# A nanobody against a lipocalin-like protein from Saprospiraceae

The target is a lipocalin-like domain-containing protein from Saprospiraceae, and the sequence shown may be one domain of it. The site spans several strands and their neighbouring loops, mixing methionines and aromatic residues with charged side chains.

Target sequence: MNKSIYLFLFMLIGASCKKDTLINNSLIKGKWMVTEAHRDGKKTKMMSGAYFYFDDSIISTNYMGADNQFYYYIDKNNIFEKTHNELLFQTLLDKEQNLIFETKIQNVPFTLKLKKE

The binder is a 120-residue nanobody with this starting sequence: QVQLQESGGGLVQPGGSLRLSCAASGSIFGINFMGWYRQAPGKQREQVATINSLGDTDYADSVKGRFTISRDNAKNTVYLQMNSLKPEDTAVYYCNALYFTPYGKLDESWGQGTQVTVSS

The predicted pose of the binder on its target:
């Protein structure tokens, strides 16, 4: 194994170190503005002006069409659509308290950086 | 799913104009963000112009002042008016749409592309 074999073995025991920044409903509740987006590693303005609003069970967004909200749940920092169990975003919190959404669209990686309003 | 059909490409002399159209079908879910991208031979695909559902636009520096993106919501169609064309604008132009499915999943569609050739 490489330089990270110690980190990998420690992560089996210390999974709580990454889980110390676990996203949950309480942390995510409220309005989050997209401030930056990357498509395939390149900065893009595709989601400019977008927001996501989370309450206890519903996500709302201004970038939806006729139906602008859906039910969600969070499992291990992943956000799922509740009825069909569709993975919407993998998430993490950066050191500046920005919420990072990661997803793939037809195998193209997208990353959204969100800041709480 | 949203399907995209481009039209309006062709051969034009430097300084000429073309208007690209991209018609979207399956717009039951609404199309929230549309744009034009281009790819010249041997180069990476680049963003040319985008327009969101609120009418906000963004342009690549290389086309500012020459290209105008617009959208006709009644026809589910986005346009790219290309004026003062230069040989450097020669590329395949692709329409793109970014939208949320009814299940909240982010998805996108691409057209097949239309060739624009600027040559004397």

All structures and binding outcomes here are computed, not measured. Numbering is sequential along each chain and follows no antibody scheme. Each mutant is compared with the working design, the best version so far, and every change is made in the binder.

## CDR1 and CDR2 beside the target's loops

Q: Is predicted binding lower or higher with serine in place of Gly30?

A: Lower. Gly30 in CDR1 has no steady contact with the target, and the mutant cannot be placed reliably, so contacts do not explain the loss. The loop may need glycine's backbone freedom. Gly30 stays.

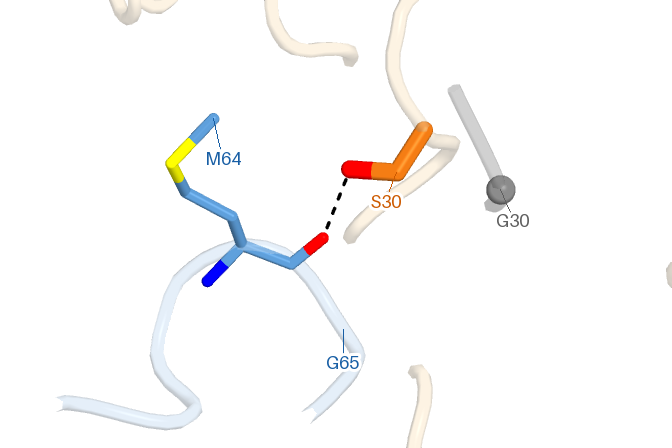
Serine (orange) in place of Gly30 (gray), with target Met64 and Gly65 in blue. Only one of the repeated predictions is pictured each time, with dashes for its possible hydrogen bonds; the description keeps to bonds found in a majority of the models.

Q: Does valine in place of Asp56 reduce binding?

A: No, it is predicted to increase it. Asp56 in CDR2 makes no lasting contact, whereas valine rests against target Lys45 and Ser48, probably suiting the hydrocarbon stretch of the lysine. Elsewhere, binder Tyr37 and Asn96 gain hydrogen bonds to target Arg39, while binder Lys105 loses its salt bridge to target Glu86. Val56 enters the working design.

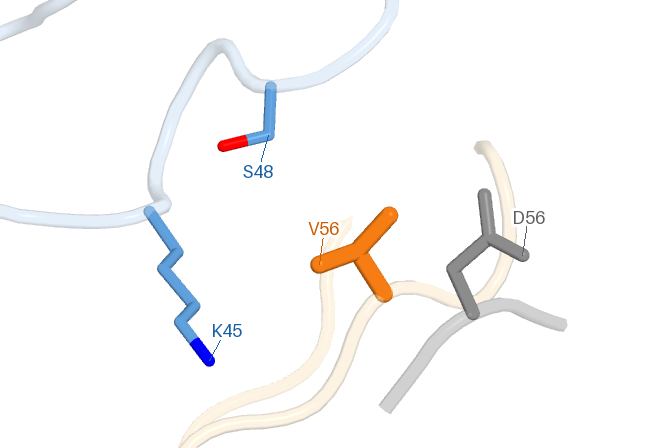
Valine in place of Asp56, with target Lys45 and Ser48.

Q: Imagine the working design with isoleucine in place of Ser53 and proline in place of Asp107. How would its affinity compare?

A: Its predicted affinity is far lower. Ser53 in CDR2 only grazes target Tyr63 and Gly65, while Asp107 in CDR3 hydrogen-bonds to target Gln106. Proline cannot supply that side-chain bond, and isoleucine may crowd the target loop, but the mutant has no dependable pose and neither change can be singled out. Both are dropped.

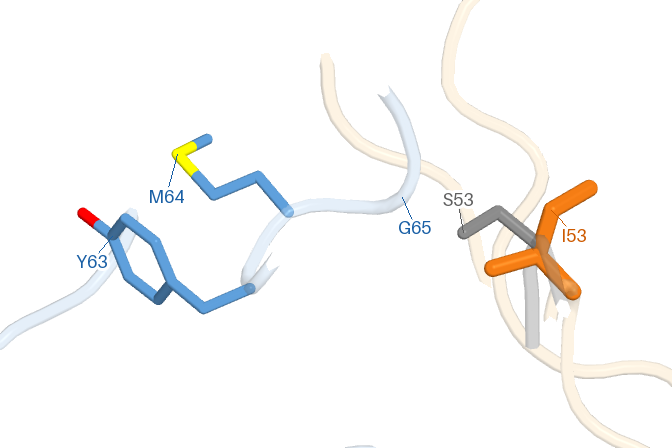
Isoleucine in place of Ser53, with target Tyr63, Met64 and Gly65.

Q: Would tyrosine in place of Phe33 help or hurt the interaction?

A: Neither, really, in the prediction. Either ring at this CDR1 position lies against target Met46, and the added hydroxyl finds no hydrogen-bond partner on the target. Binder Lys105 regains its salt bridge to target Glu86 without evident benefit. The working design is unchanged.

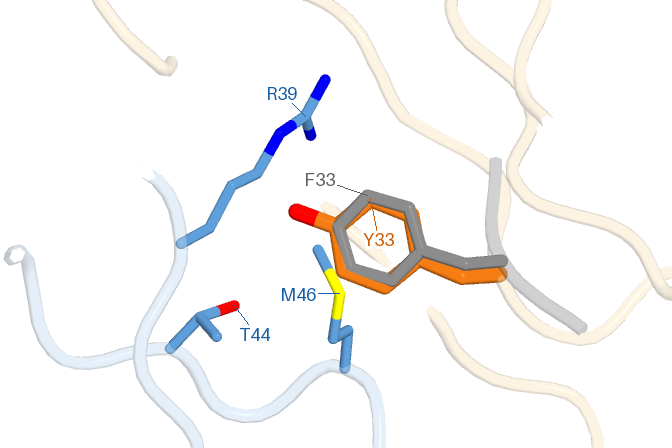
Tyrosine in place of Phe33, with target Arg39, Thr44 and Met46.

## The CDR3 tip and the methionine-bearing loops

Q: Which label fits arginine in place of Tyr103: beneficial, detrimental or neutral?

A: Beneficial for predicted binding. Tyr103 in CDR3 packs against target His84. Arginine preserves that contact and also forms a salt bridge with target Glu86, so a long, positive side chain appears to suit this acidic patch. Binder Asp58 also gains a salt bridge to target Lys45. Arg103 is carried forward.

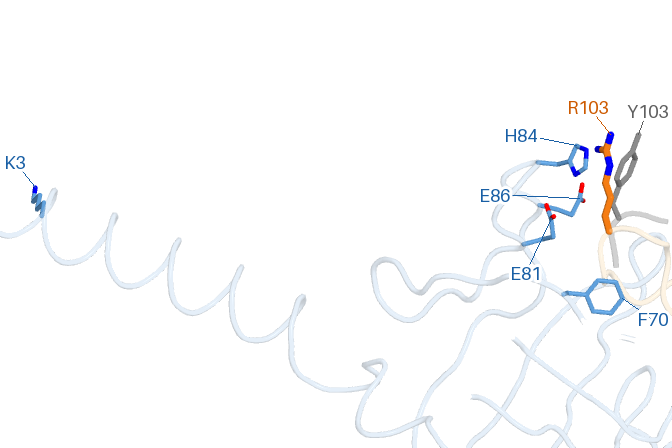
Arginine in place of Tyr103, with target Glu81, His84 and Glu86.

Q: Does arginine in place of Asn32 leave binding intact?

A: No, it impairs modelled binding. Asn32 in CDR1 sits against target Tyr63 and Met64. Arginine instead hydrogen-bonds to the backbone of target Met46, Met47, Ser48 and Asn62, while binder Asn52 and Leu54 lose contact with target Tyr63 and Asn62, respectively. The new bonds may not repay the cost of burying a charge. Asn32 stays.

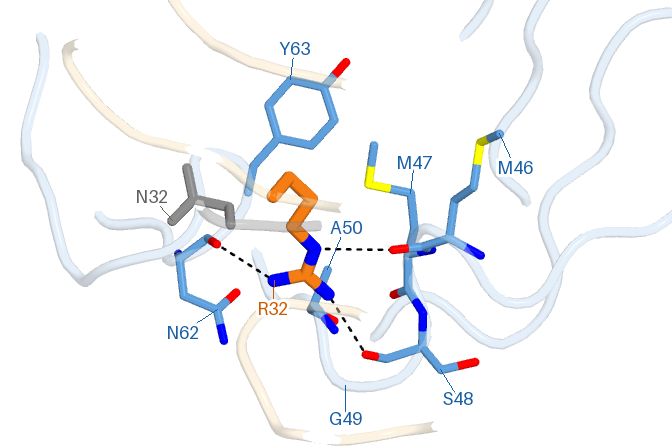
Arginine in place of Asn32, with target Met46, Met47, Ser48 and Asn62.

Q: Is binding lower or higher with phenylalanine in place of Gly104 and threonine in place of Lys105?

A: Lower, as computed. Gly104 in CDR3 scarcely meets target Phe70 and Leu88, whereas phenylalanine presses against target Met64, Phe70 and Glu81. Threonine keeps the contact with target Glu86 but removes a positive charge beside it. Binder Asp58 also loses its salt bridge to target Lys45. Either change could be responsible, and neither is kept.

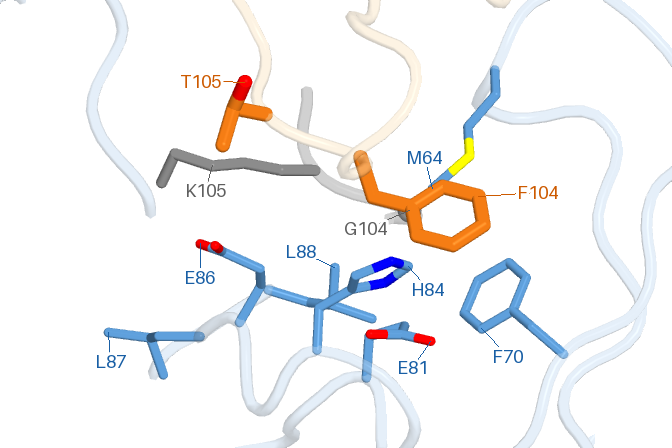
Phenylalanine in place of Gly104 and threonine in place of Lys105, with target Met64, Phe70, Glu81 and Glu86.

Q: Does phenylalanine in place of Leu54 reduce binding?

A: Yes, it is predicted to. Leu54 in CDR2 contacts target Gly49 and Asn62, and the ring adds target Ala50. However, binder Asn52 loses its packing against target Tyr63, as does binder Leu106 against target Phe89 and Phe110. Accommodating the ring may spoil the fit elsewhere. Leu54 stays.

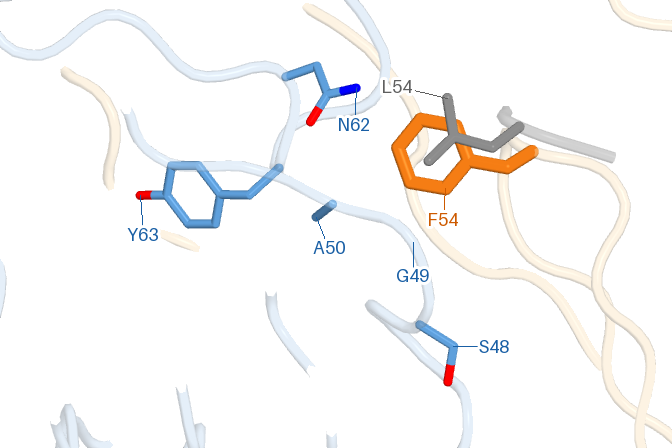
Phenylalanine in place of Leu54, with target Gly49, Ala50 and Asn62.

Q: Imagine a mutant that differs only by aspartate in place of Phe33. How would its affinity compare?

A: Its predicted affinity is higher. Like phenylalanine, aspartate contacts target Met46, but it also hydrogen-bonds to target Tyr63 and the backbone of target Met47. These polar partners plausibly make a carboxylate acceptable among the methionines. Nearby, binder Ile31 settles against target Asn62 and Tyr63. Asp33 joins the working design.

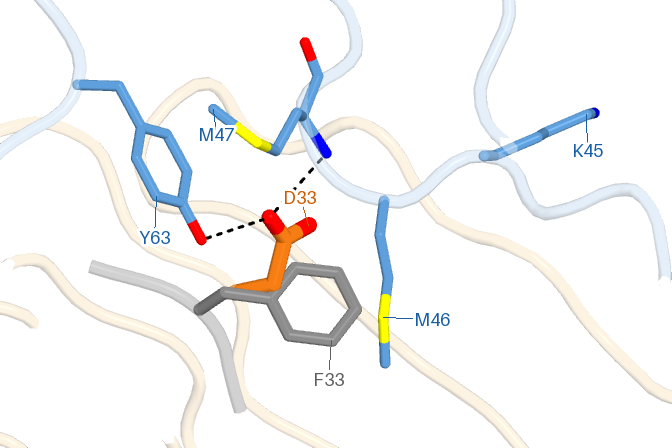
Aspartate in place of Phe33, with target Met46, Met47 and Tyr63.

Q: Would valine in place of Asp33, together with glutamine in place of Leu54, help or hurt?

A: The pair is predicted to hurt greatly. Valine still touches target Met46 and Tyr63 but cannot make aspartate's hydrogen bonds, and binder Ile31 loses its new contacts. Glutamine lies against target Asn62, where leucine was only brushing target Gly49. The lost bonds or valine's branched shape may matter, but so may glutamine. Both changes are discarded.

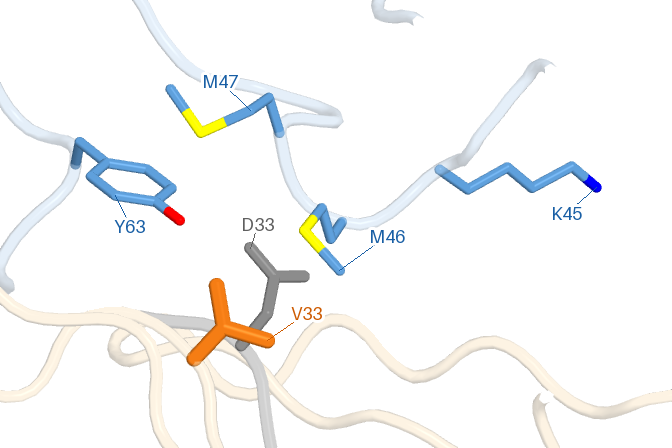
Valine in place of Asp33, with target Met46, Met47 and Tyr63.

Q: With binder Asp33 now next door, does arginine in place of Asn32 leave binding intact?

A: No, predicted binding falls sharply. Asn32 now only skims target Tyr63. Arginine hydrogen-bonds to the backbone of target Met47 and Ser48, while binder Asp33 loses its own bond to Met47. The neighbours may compete for that backbone, although arginine also fares poorly without Asp33. Asn32 is retained.

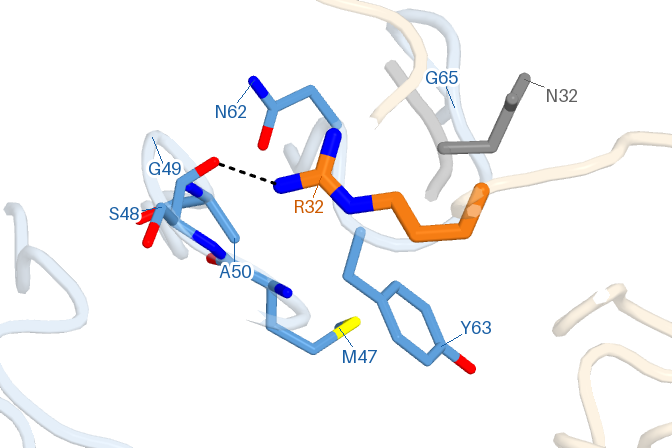
Arginine in place of Asn32, with target Met47, Ser48 and Tyr63.

## CDR3 across the target's strands

Q: Is binding lower or higher with arginine in place of Thr50 and valine in place of Phe100?

A: Lower, in the model. Phe100 in CDR3 nestles among target Met47, Phe52, Tyr63, Met64 and Phe89, of which the smaller valine reaches only Tyr63 and Met64. In CDR2, arginine packs more fully than threonine against target Met46 but brings its positive charge close to target Arg39. Lost hydrophobic packing and repulsion are both plausible causes. Neither change is kept.

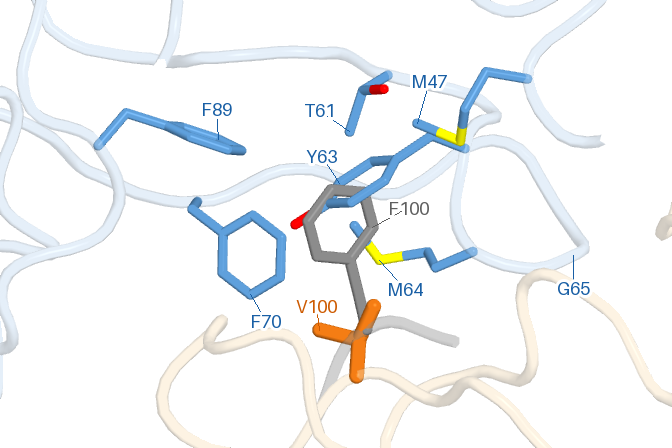
Valine in place of Phe100, with target Met47, Tyr63, Met64 and Phe89.

Q: Is binding lower or higher with tyrosine in place of Gly104?

A: It is expected to be lower. Tyrosine leans on target Met64, Phe70 and Glu81, where glycine makes little contact, but binder Leu98 parts from target Phe110. Made alone, this change suggests that glycine's small size or flexibility is worth more than the extra packing. Gly104 stays.

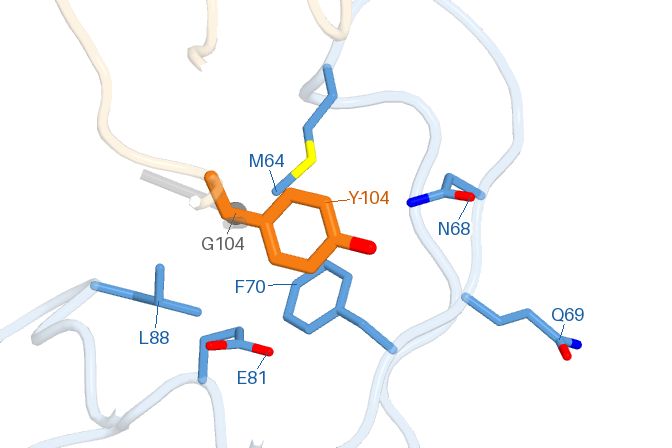
Tyrosine in place of Gly104, with target Met64, Phe70 and Glu81.

Q: Does methionine in place of both Gly104 and Asp107 reduce binding?

A: Yes, it reduces computed binding. Binder Met104 reaches target Met64, Phe70 and Glu81, as the aromatic rings do, and binder Met107 trades the hydrogen bond to target Gln106 for simple packing. The nanobody shifts, and its Asp33 loses the bond to target Met47. This fits a preference for glycine at 104, though the other change may contribute. Both are dropped.

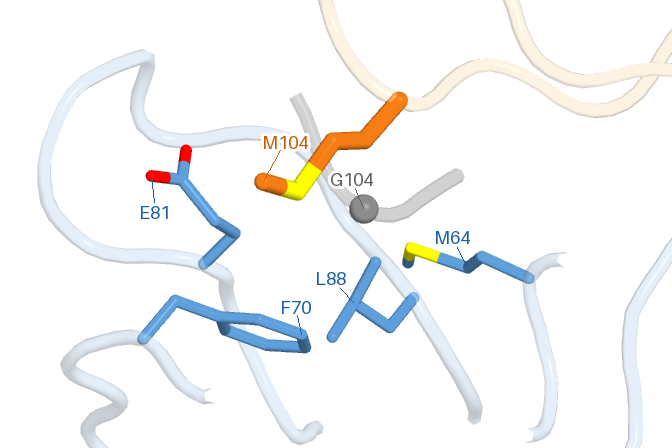
Methionine in place of Gly104, with target Met64, Phe70, Glu81 and Leu88.

Q: Imagine the working design with methionine in place of Leu98. How would its affinity compare?

A: Its predicted affinity is roughly unchanged. Leu98 in CDR3 contacts target Met46, Met47 and Phe110. Methionine keeps these and adds target Ile105, so the patch seems to accept either medium-sized hydrophobic side chain. Leu98 remains.

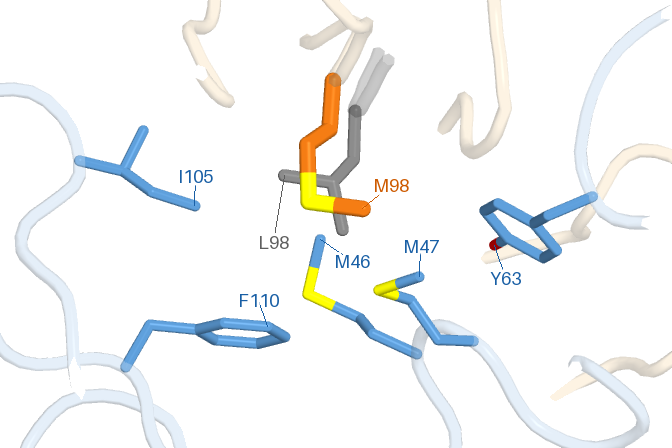
Methionine in place of Leu98, with target Met46, Met47, Ile105 and Phe110.

Q: Would serine in place of Arg103 help or hurt?

A: It hurts predicted binding. Short, uncharged serine gives up the salt bridge to target Glu86 and hardly reaches target His84. This supports the inference that arginine's length and charge are useful here, and Arg103 stays.

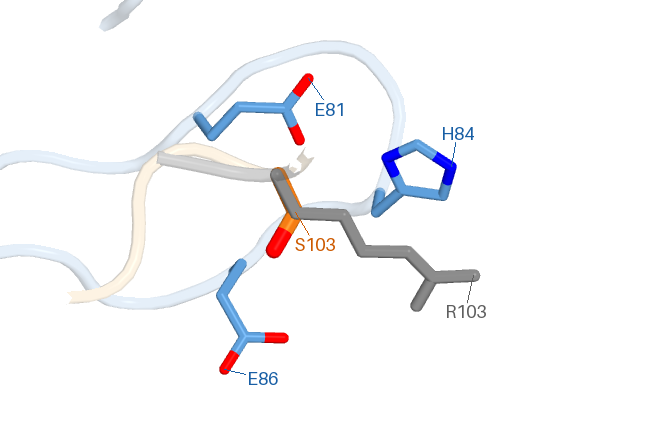
Serine in place of Arg103, with target Glu81, His84 and Glu86.

## Around target Met46 and the CDR1 edge

Q: Is alanine in place of Asp33, together with leucine in place of Asn96, beneficial, detrimental or neutral?

A: Beneficial, by prediction. Alanine forfeits aspartate's hydrogen bonds but still touches target Met46. In CDR3, leucine packs against the same methionine, which asparagine only grazes. Binder Asn52 gains a hydrogen bond to that residue's backbone, and binder Phe29 meets target Asp67. A more hydrophobic surround for the methionine may outweigh the lost bonds, but neither change can be credited alone. Both are carried forward.

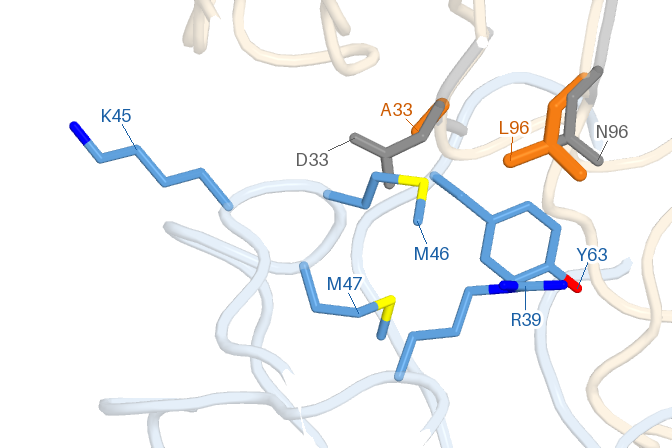
Alanine in place of Asp33 and leucine in place of Asn96, with target Met46, Met47 and Tyr63.

Q: Does serine in place of Phe29 leave binding intact?

A: Yes, predicted binding is essentially untouched. Phe29 in CDR1 rests on target Ala66 and Asp67, whereas serine merely brushes target Met64. The ring's contacts apparently contribute little. The working design keeps Phe29.

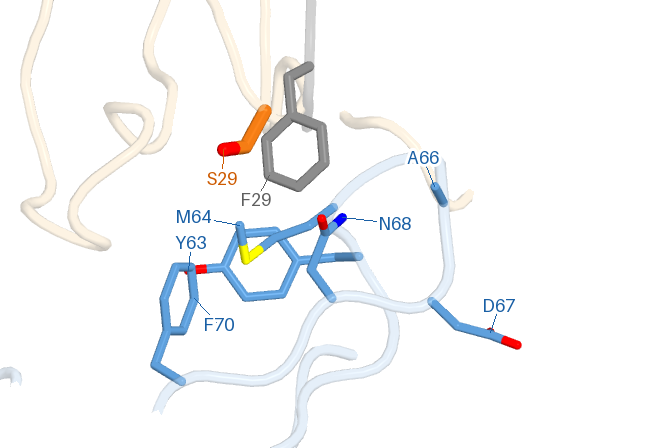
Serine in place of Phe29, with target Met64, Ala66 and Asp67.

## The whole interface

The best design has alanine in place of Phe33, valine in place of Asp56, leucine in place of Asn96 and arginine in place of Tyr103. Its predicted binding is far better than the starting design's, and its interface is modelled with confidence.

Final sequence: QVQLQESGGGLVQPGGSLRLSCAASGSIFGINAMGWYRQAPGKQREQVATINSLGVTDYADSVKGRFTISRDNAKNTVYLQMNSLKPEDTAVYYCLALYFTPRGKLDESWGQGTQVTVSS

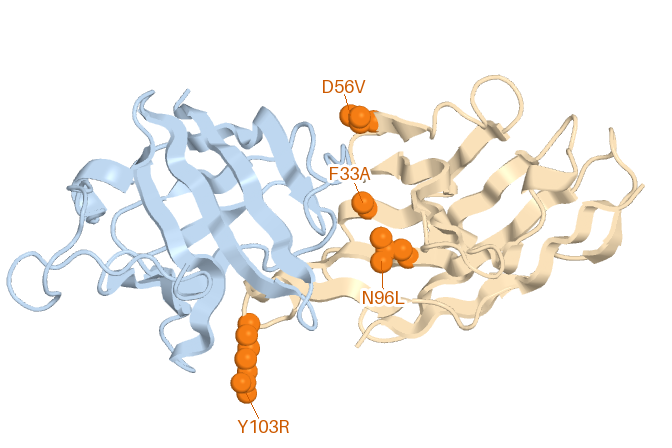
The final complex, with the target pale blue, the binder pale orange and side chains that differ from the start as orange spheres.

The predictions favor nonpolar side chains around target Met46, supplied by binder Ala33 and Leu96 as a pair and by leucine or methionine at 98. Binder Val56 lies against target Lys45 and Ser48, while binder Asn52 hydrogen-bonds to that loop's backbone. Binder Phe100 covers target Phe52 and Tyr63, and binder Leu106 covers target Ile105 and Phe110, though neither is tested alone.

They also favor a long, positive side chain at binder position 103, facing target Glu86. The best design retains the hydrogen bond from binder Asp107 to target Gln106 and the salt bridge from binder Glu108 to target Arg39.

In the binder, the predictions disfavor serine at 30 or 103, arginine at 32, phenylalanine at 54 and bulky replacements for Gly104. Several of these add local contacts while others disappear, so a side chain is best judged by its effect on the whole interface.